An arginine on a helical face of the target, a bacterial HEPN domain-containing protein, stood out in the site: it met both acidic and basic side chains of the starting antibody Fv. All structures and changes in binding described here were computed, with designs compared by a predicted interface score, and none was measured experimentally.

Target: MKDETPAWLSYADENLDVAELSLANNHLNACLHNAQQAVEKYLKALIIEYDLPFRKTHAIYVLWQELTEHGIQSGLTEEDCDLFDAVYMPSRYPLFSVLPDAMPDRETCEKCVRIARRVGDSAKSALKDKADEVGNNL

Starting Fv: VH: QVQLQQPGAELVKPGASVKVSCKASGYTFTSAYAYWVKQRPGQGLEWIGRIDPEDGYINYNQKFKGKATLTVDKSSSTAYMQLSSLTSEDSAVYYCAIEGIYTPRHLLYWGQGTSVTVSS VL: DIVMTQSQKFMSTSVGDRVSVTCKASQNINNYLAWYQQKPGQSPKALIYSASNRASGVPDRFTGSGSGTDFTLTISNVQSEDLAEYFCQQDYTGEVTFGAGTKLELK

Co-folded model of the target and the binder:
Amino acid sequence: MKDETPAWLSYADENLDVAELSLANNHLNACLHNAQQAVEKYLKALIIEYDLPFRKTHAIYVLWQELTEHGIQSGLTEEDCDLFDAVYMPSRYPLFSVLPDAMPDRETCEKCVRIARRVGDSAKSALKDKADEVGNNL
Amino acid sequence: QVQLQQPGAELVKPGASVKVSCKASGYTFTSAYAYWVKQRPGQGLEWIGRIDPEDGYINYNQKFKGKATLTVDKSSSTAYMQLSSLTSEDSAVYYCAIEGIYTPRHLLYWGQGTSVTVSS
Amino acid sequence: DIVMTQSQKFMSTSVGDRVSVTCKASQNINNYLAWYQQKPGQSPKALIYSASNRASGVPDRFTGSGSGTDFTLTISNVQSEDLAEYFCQQDYTGEVTFGAGTKLELK
């Protein structure tokens, strides 16, 4: 495993833990933002470990597309990417976080947390498999 | 309150299939993963898999791929596990379980278990 | 697979004692560790989540500790109702695994 990959996983795990705590305390915006950040960091950990082009983006779809084109499973569907990009798009929705009608519901937050967990699971599994392959070749 | 109701026992023949139900109540069914756990007499707990009841996404224990099939029915708030090609090694108690709604990563609510007996 | 090792299958104790049940993971699992209690004929009961947090309704004589690979469930002032089997469980990679269990018996 490359030196910086554990740091990306650690920060992603922390974002996921905060998303879960935020959901438990009904802080739905914080939940969504941290769930998106967890997913982004899990995908970037994969991108770095597999030597793929690293992009400075928050767009989950872009990261997912890069991994998918190289046959790397992330635990996301295209619909999942659209969901995360819609709930965390500051450049497209500069003031929507203050609008009452844009408040997320609890069901959406629960779904995002479950997806973020399976992305983390997928990333850790794929990184373990790669580490085992490298160790066998050395 | 949160309840997971399972049938108490299933008696089945070798080579057959069985479908174990887990009817959920007291929470929003689509809000939590449903887990399945096997326990043979005198042995420990073995995770079979979990299913996201919202979209049907499944994580299987690789050991149970081809043996177990997990499904949900949202309209009846029921999770199902089908075991195929039954042998005596499949005789066990099977639990369904979910995490706490507010406290993830531990199985807070458990069904009573279904005793599956495979005999000729 | 992440192997969860509970090195002692049986432990003998007396009411009022302090006992510690250990669990070792084959790799770093951070704090993604839970403890369960199971009495004969019953479903498992959650005791500890995230290595050190007590589940709802669990007496404060149950304490979880550790992180990384080495984890401990401590029962202070053991009661007769604490005579049961104890399992650790990890969920770090999405491949859930349990320890083989430790049976706590009365001397």

Numbering is sequential along each chain. Antibody residues are marked heavy or light, and unmarked residues belong to the target. That arginine, R117, formed salt bridges with heavy E99 and light D91, close to heavy R50 and heavy R105. Heavy D52 paired with R114 and heavy D55 with R118, while the light chain also reached D13, D17, D121 and K124.

In trial 1, heavy E54Y/P104L with light L33V improved the modelled interface and became the current lead. In CDR-H2, the tyrosine kept the glutamate's contact with K111 and added E107, whose charge probably suited a neutral neighbour. Heavy L104 lay against E20, as proline had, and light position 33 remained without a steady contact. No replacement could be credited alone.

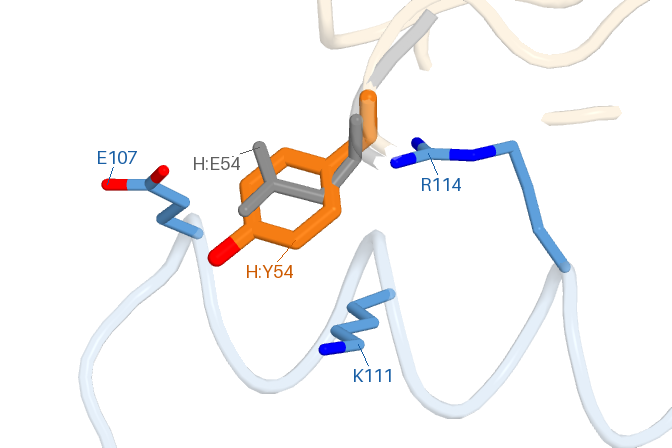
Heavy E54Y beside E107, K111 and R114, with the old side chain gray, the new one orange and target residues blue. Only one of the repeated predictions is pictured each time, with dashes for its possible hydrogen bonds; a bond that most other predictions lack is treated as absent in the text.

Trial 2, heavy T30A/R50S/Y57S, was far inferior by the score and could not be placed reliably. In the current lead, heavy R50 paired with D121, heavy Y57 rested on R118, and the heavy T30 backbone hydrogen-bonded to R114. Serines were probably too short to preserve the side-chain contacts.

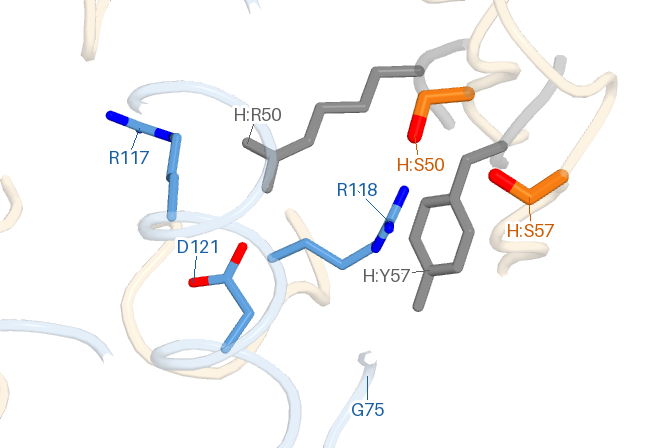
Heavy R50S/Y57S with R117, R118 and D121.

With heavy S31L/Y54E and light Y32R in trial 3, predicted binding was greatly reduced, and the pose was uncertain. Leucine could not supply the hydrogen bond from heavy S31 to E110, and glutamate returned a negative charge near E107. Arginine complemented D13 and D17 in charge, but replaced a tyrosine that covered both and hydrogen-bonded to D17.

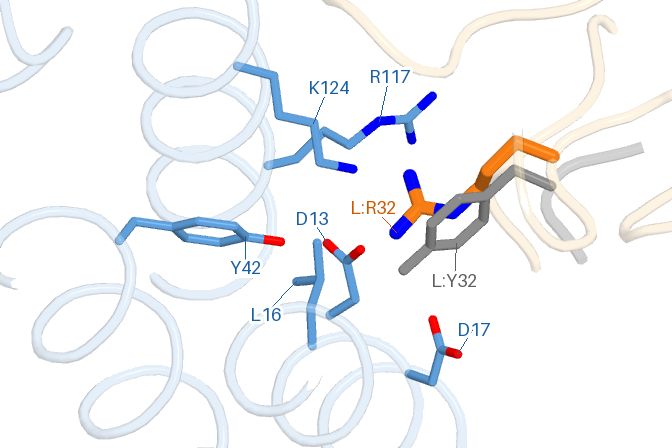
Light Y32R with D13, D17, R117 and K124.

Heavy D55W/Y57E/T103D came out far behind in the prediction in trial 4, with no dependable pose. The replacements removed both the carboxylate and the ring that had engaged R118, and introduced an acid where threonine had grazed E20. Any of these could have contributed.

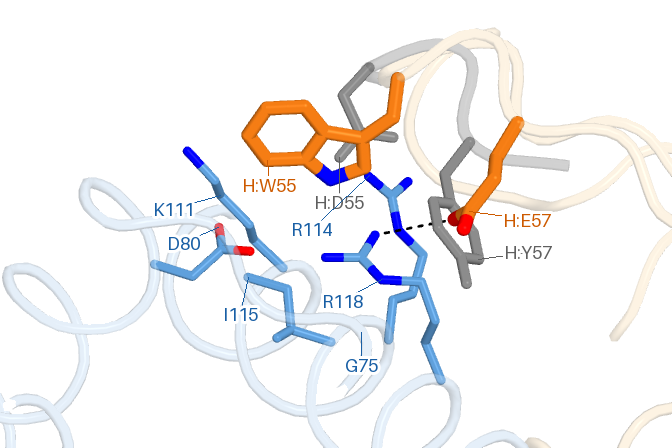
Heavy D55W/Y57E with D80, R114 and R118.

Trial 5, heavy T28D/L104P with light V33L, was superior by the score and was carried forward. The restored proline only brushed E20 and R117, and neither of the other positions held a steady contact. Light Y92 gained a hydrogen bond to D13, while heavy R105 stopped packing against R117. These contacts did not clearly explain the gain.

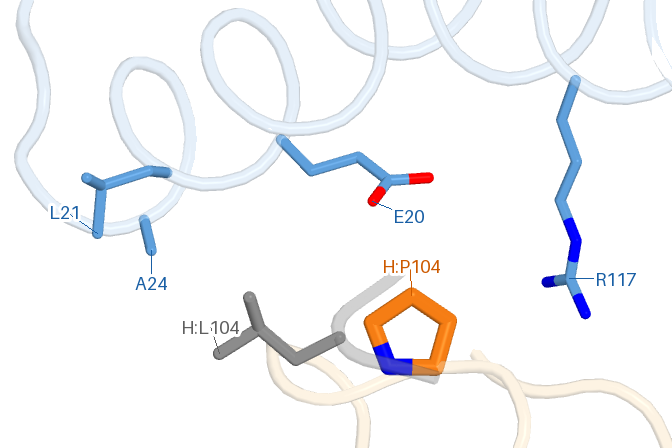
Heavy L104P with E20, L21, A24 and R117.

In trial 6, heavy Y54N/E99D with light N30T made the modelled interaction much weaker and left its geometry unresolved. Heavy Y54 had by then settled against R114, heavy E99 paired with R117, and light N30 hydrogen-bonded to D13. The shorter side chains may have failed to reach these partners, even where charge was conserved.

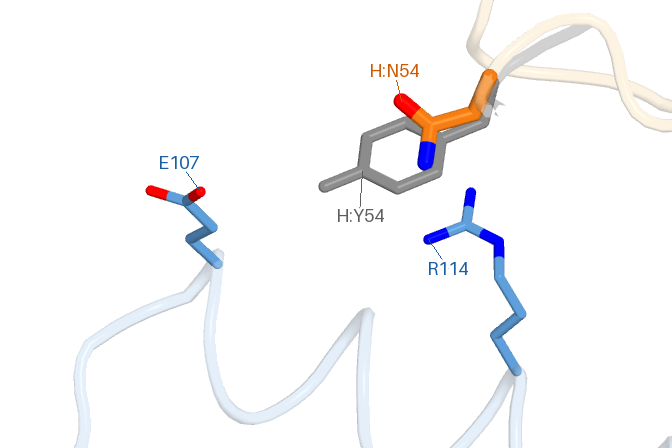
Heavy Y54N, overlaid on the earlier pose, with E107 and R114.

Trial 7 combined heavy Y102W with light Y32L/T93I, and the modelled interface deteriorated sharply. No trustworthy pose emerged. Leucine lacked the hydroxyl that light Y32 had offered D17, while the larger replacements may have disturbed the fit of heavy Y102 against A24 and light T93 against K124.

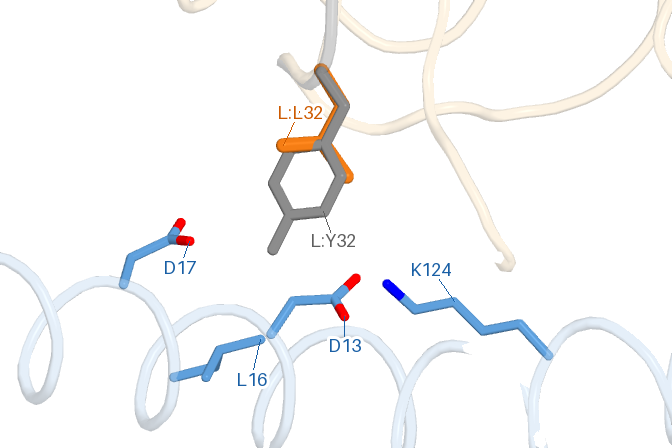
Light Y32L, overlaid on the earlier pose, with D13, L16, D17 and K124.

Heavy D55R with light Y32N/Y92D, trial 8, was far inferior by the score. Its placement was uncertain, but repulsion was a plausible cause: arginine replaced an acidic partner of R118, and aspartate replaced a tyrosine bonded to D13. Asparagine may also have been too short to reach D17.

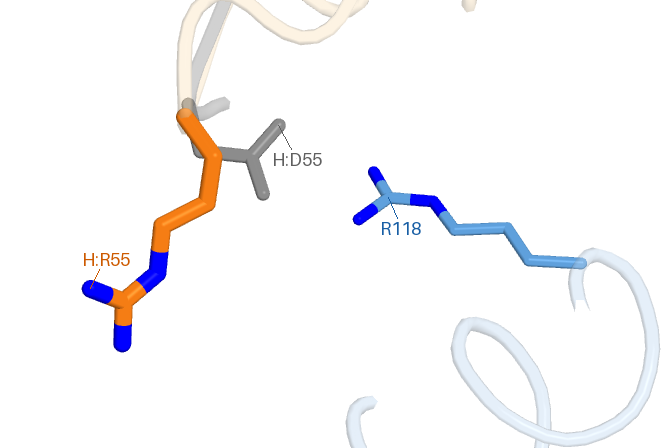
Heavy D55R, overlaid on the earlier pose, with R118.

In trial 9, heavy G100R/P104L with light N31K came out ahead in the prediction and became the current lead. In CDR-H3, leucine spread across D17, E20 and L21, and its backbone hydrogen-bonded to E20. Neither new basic residue contacted the target steadily. Heavy I101 gained packing against E110 and R114, and heavy S31 bonded to E110, although the heavy R105 salt bridge to E20 and the light Y92 bond to D13 were lost. Because gains had accompanied both leucine and proline at heavy position 104, any benefit of leucine probably depended on its surroundings.

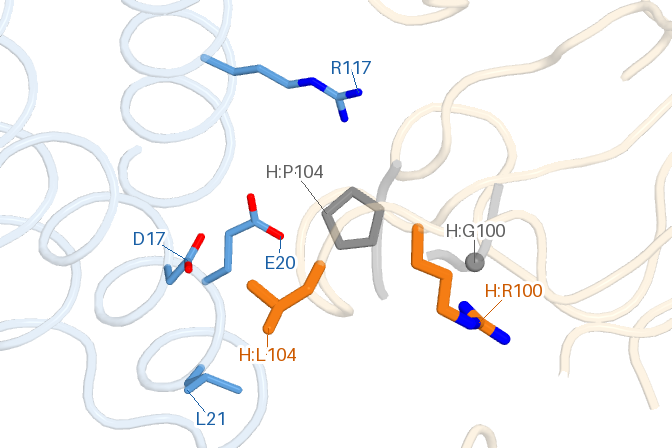
Heavy G100R/P104L with D17, E20, L21 and R117.

Trial 10, heavy Y54W/L104Y/R105L, greatly reduced predicted binding. Heavy R105 had lain along R117 and paired with D121, and leucine did neither. Heavy Y104 retained only L21, whereas tryptophan kept R114 and added K111. New hydrogen bonds from heavy Y102 to R114 and heavy H106 to E20 apparently did not compensate.

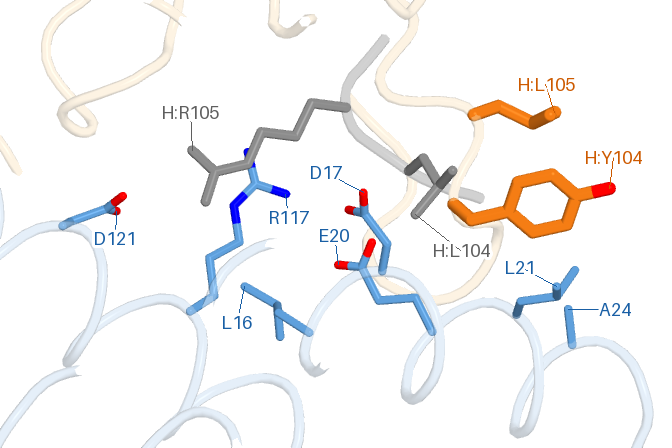
Heavy L104Y/R105L with E20, L21, R117 and D121.

After heavy Y102H/R105K and light Y32M in trial 11, the modelled interaction became much weaker and the pose shifted. Histidine kept L23 but lost A24, and methionine gave up the hydrogen bond to D17. Lysine held none of the arginine's contacts, suggesting that positive charge alone was insufficient there.

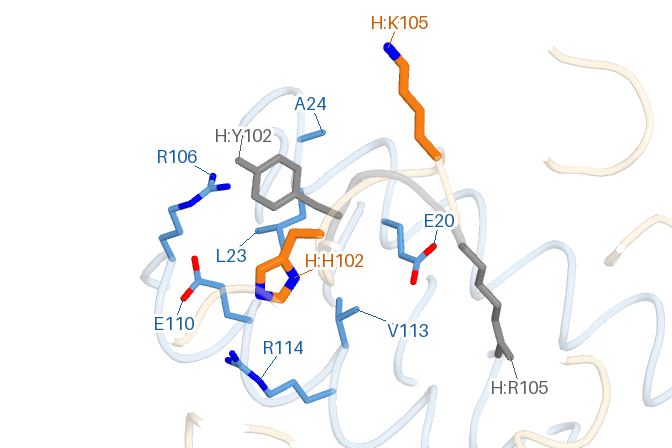
Heavy Y102H/R105K with E20, L23 and A24.

Trial 12, heavy Y35V/Y54L with light D91S, left predicted binding essentially unchanged, and the current lead was retained. Leucine rested on R114 as tyrosine had. R117 lost its hydrogen bond from heavy Y35 and its salt bridge with light D91, and the heavy R105 bridge to D121 was among other losses. The contacts did not explain this tolerance, although heavy E99 remained available to R117.

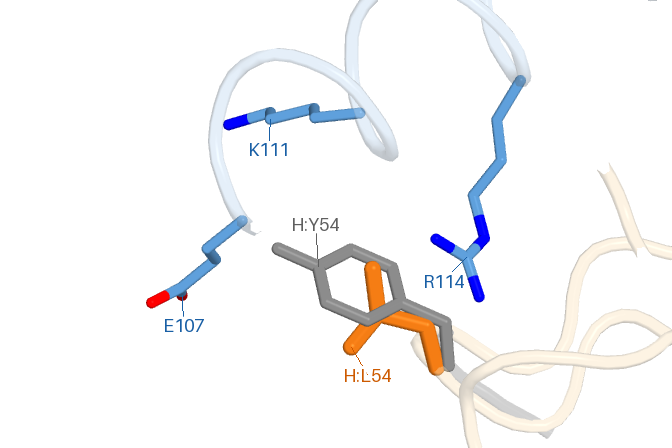
Heavy Y54L with E107, K111 and R114.

With heavy D55G/L104Q and light G94L in trial 13, the modelled interface deteriorated severely. R118 lost its salt bridges with both heavy D55 and heavy D52. Glutamine exchanged the leucine's broad packing for a hydrogen bond to the D17 backbone. In CDR-L3, light L94 touched D121 without the backbone hydrogen bond that glycine had made.

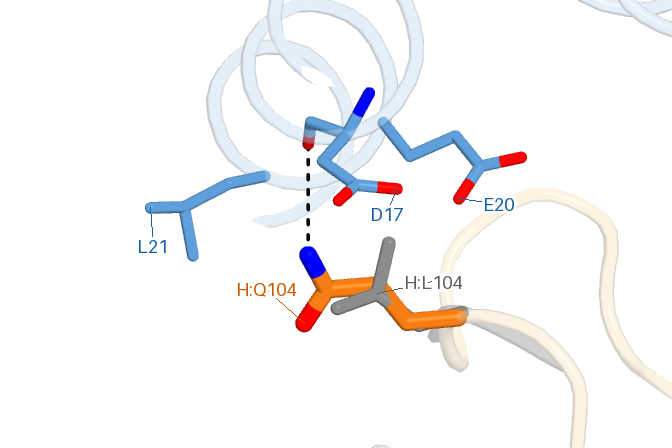
Heavy L104Q with D17, E20 and L21.

Heavy Y57W with light Y32D/Y92D fell far behind in the prediction in trial 14. Light D32 lost hold of D13 and D17, and light D92 paired with K124 but sat near D13, so repulsion from this acidic patch was a likely factor. The pose shifted, with tryptophan spanning R118, D121 and S122, while heavy-chain hydrogen bonds to E110 and R114 disappeared.

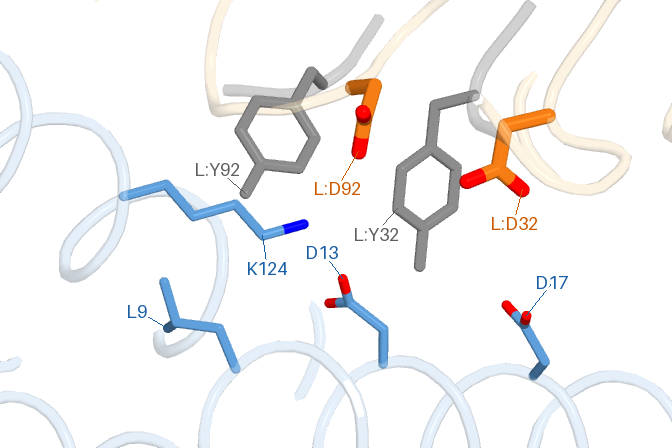
Light Y32D/Y92D with D13, D17 and K124.

Trial 15, heavy S31Y/D55N/Y57R, was far inferior by the score and yielded no reliable arrangement. Neutralizing a partner of R118 while adding an arginine beside it probably spoiled the local charge balance. Tyrosine may also have been too bulky where serine had bonded to E110.

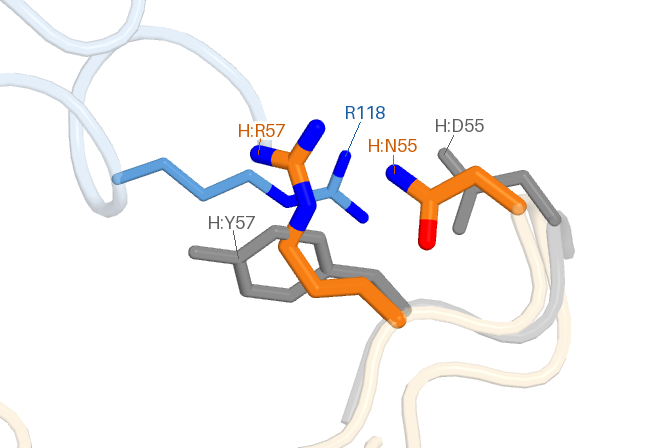
Heavy D55N/Y57R, overlaid on the earlier pose, with R118.

In trial 16, heavy S31R with light T93P/G94S made the modelled interaction much weaker. Arginine formed a salt bridge with E110 but also approached the positively charged R106. Proline preserved contact with K124, whereas serine lost the backbone hydrogen bond to D121, perhaps because that bond needed glycine's flexibility. Light N30 also lost its bond to D13.

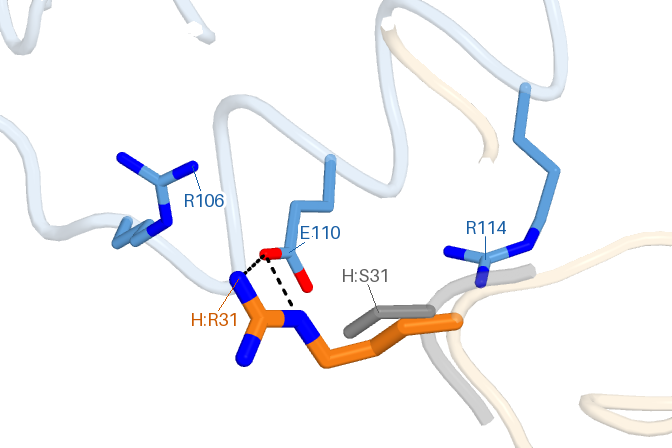
Heavy S31R with R106, E110 and R114.

The best design overall came from trial 9 and differed from the start by heavy T28D/E54Y/G100R/P104L and light N31K. It was far superior to the starting Fv by the score, and its interface was predicted with confidence.

Final Fv: VH: QVQLQQPGAELVKPGASVKVSCKASGYDFTSAYAYWVKQRPGQGLEWIGRIDPYDGYINYNQKFKGKATLTVDKSSSTAYMQLSSLTSEDSAVYYCAIERIYTLRHLLYWGQGTSVTVSS VL: DIVMTQSQKFMSTSVGDRVSVTCKASQNINKYLAWYQQKPGQSPKALIYSASNRASGVPDRFTGSGSGTDFTLTISNVQSEDLAEYFCQQDYTGEVTFGAGTKLELK

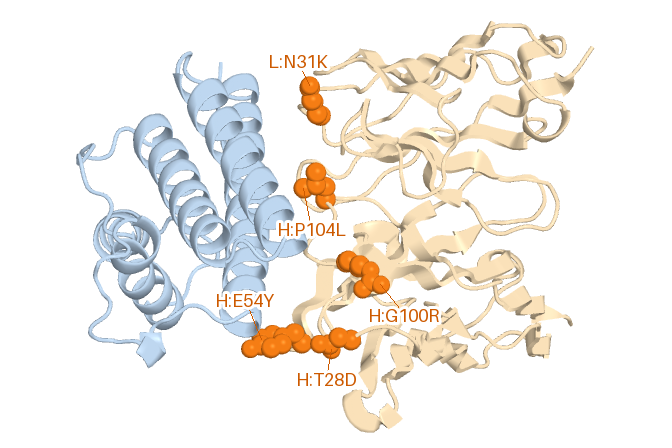
The final complex, with the target pale blue, the antibody pale orange and side chains that differ from the start as orange spheres.

Taken together, the predictions favored acids facing the target's arginines: heavy D52 and heavy D55 at R114 and R118, and heavy E99 at R117. Around them they favored tyrosine at heavy 57 against R118 and at heavy 102 against L23 and A24, with tyrosine or possibly leucine at heavy 54. D13 and D17 were best served by neutral hydrogen-bonding residues, light N30 and light Y32, with light Y92 nearby on K124. D121 was met by heavy R105 and the backbone of light G94, and E110 by the small, polar heavy S31. Heavy position 104 suited leucine or proline, depending on context.

The predictions disfavored variants that removed the acid at heavy 55, replaced light Y32 or heavy R105, put an acid at light 92, or enlarged heavy S31 or light G94. By contrast, heavy Y35 and light D91 appeared dispensable in the one combination tested. Since every trial changed several residues at once, these preferences for individual positions remained inferences.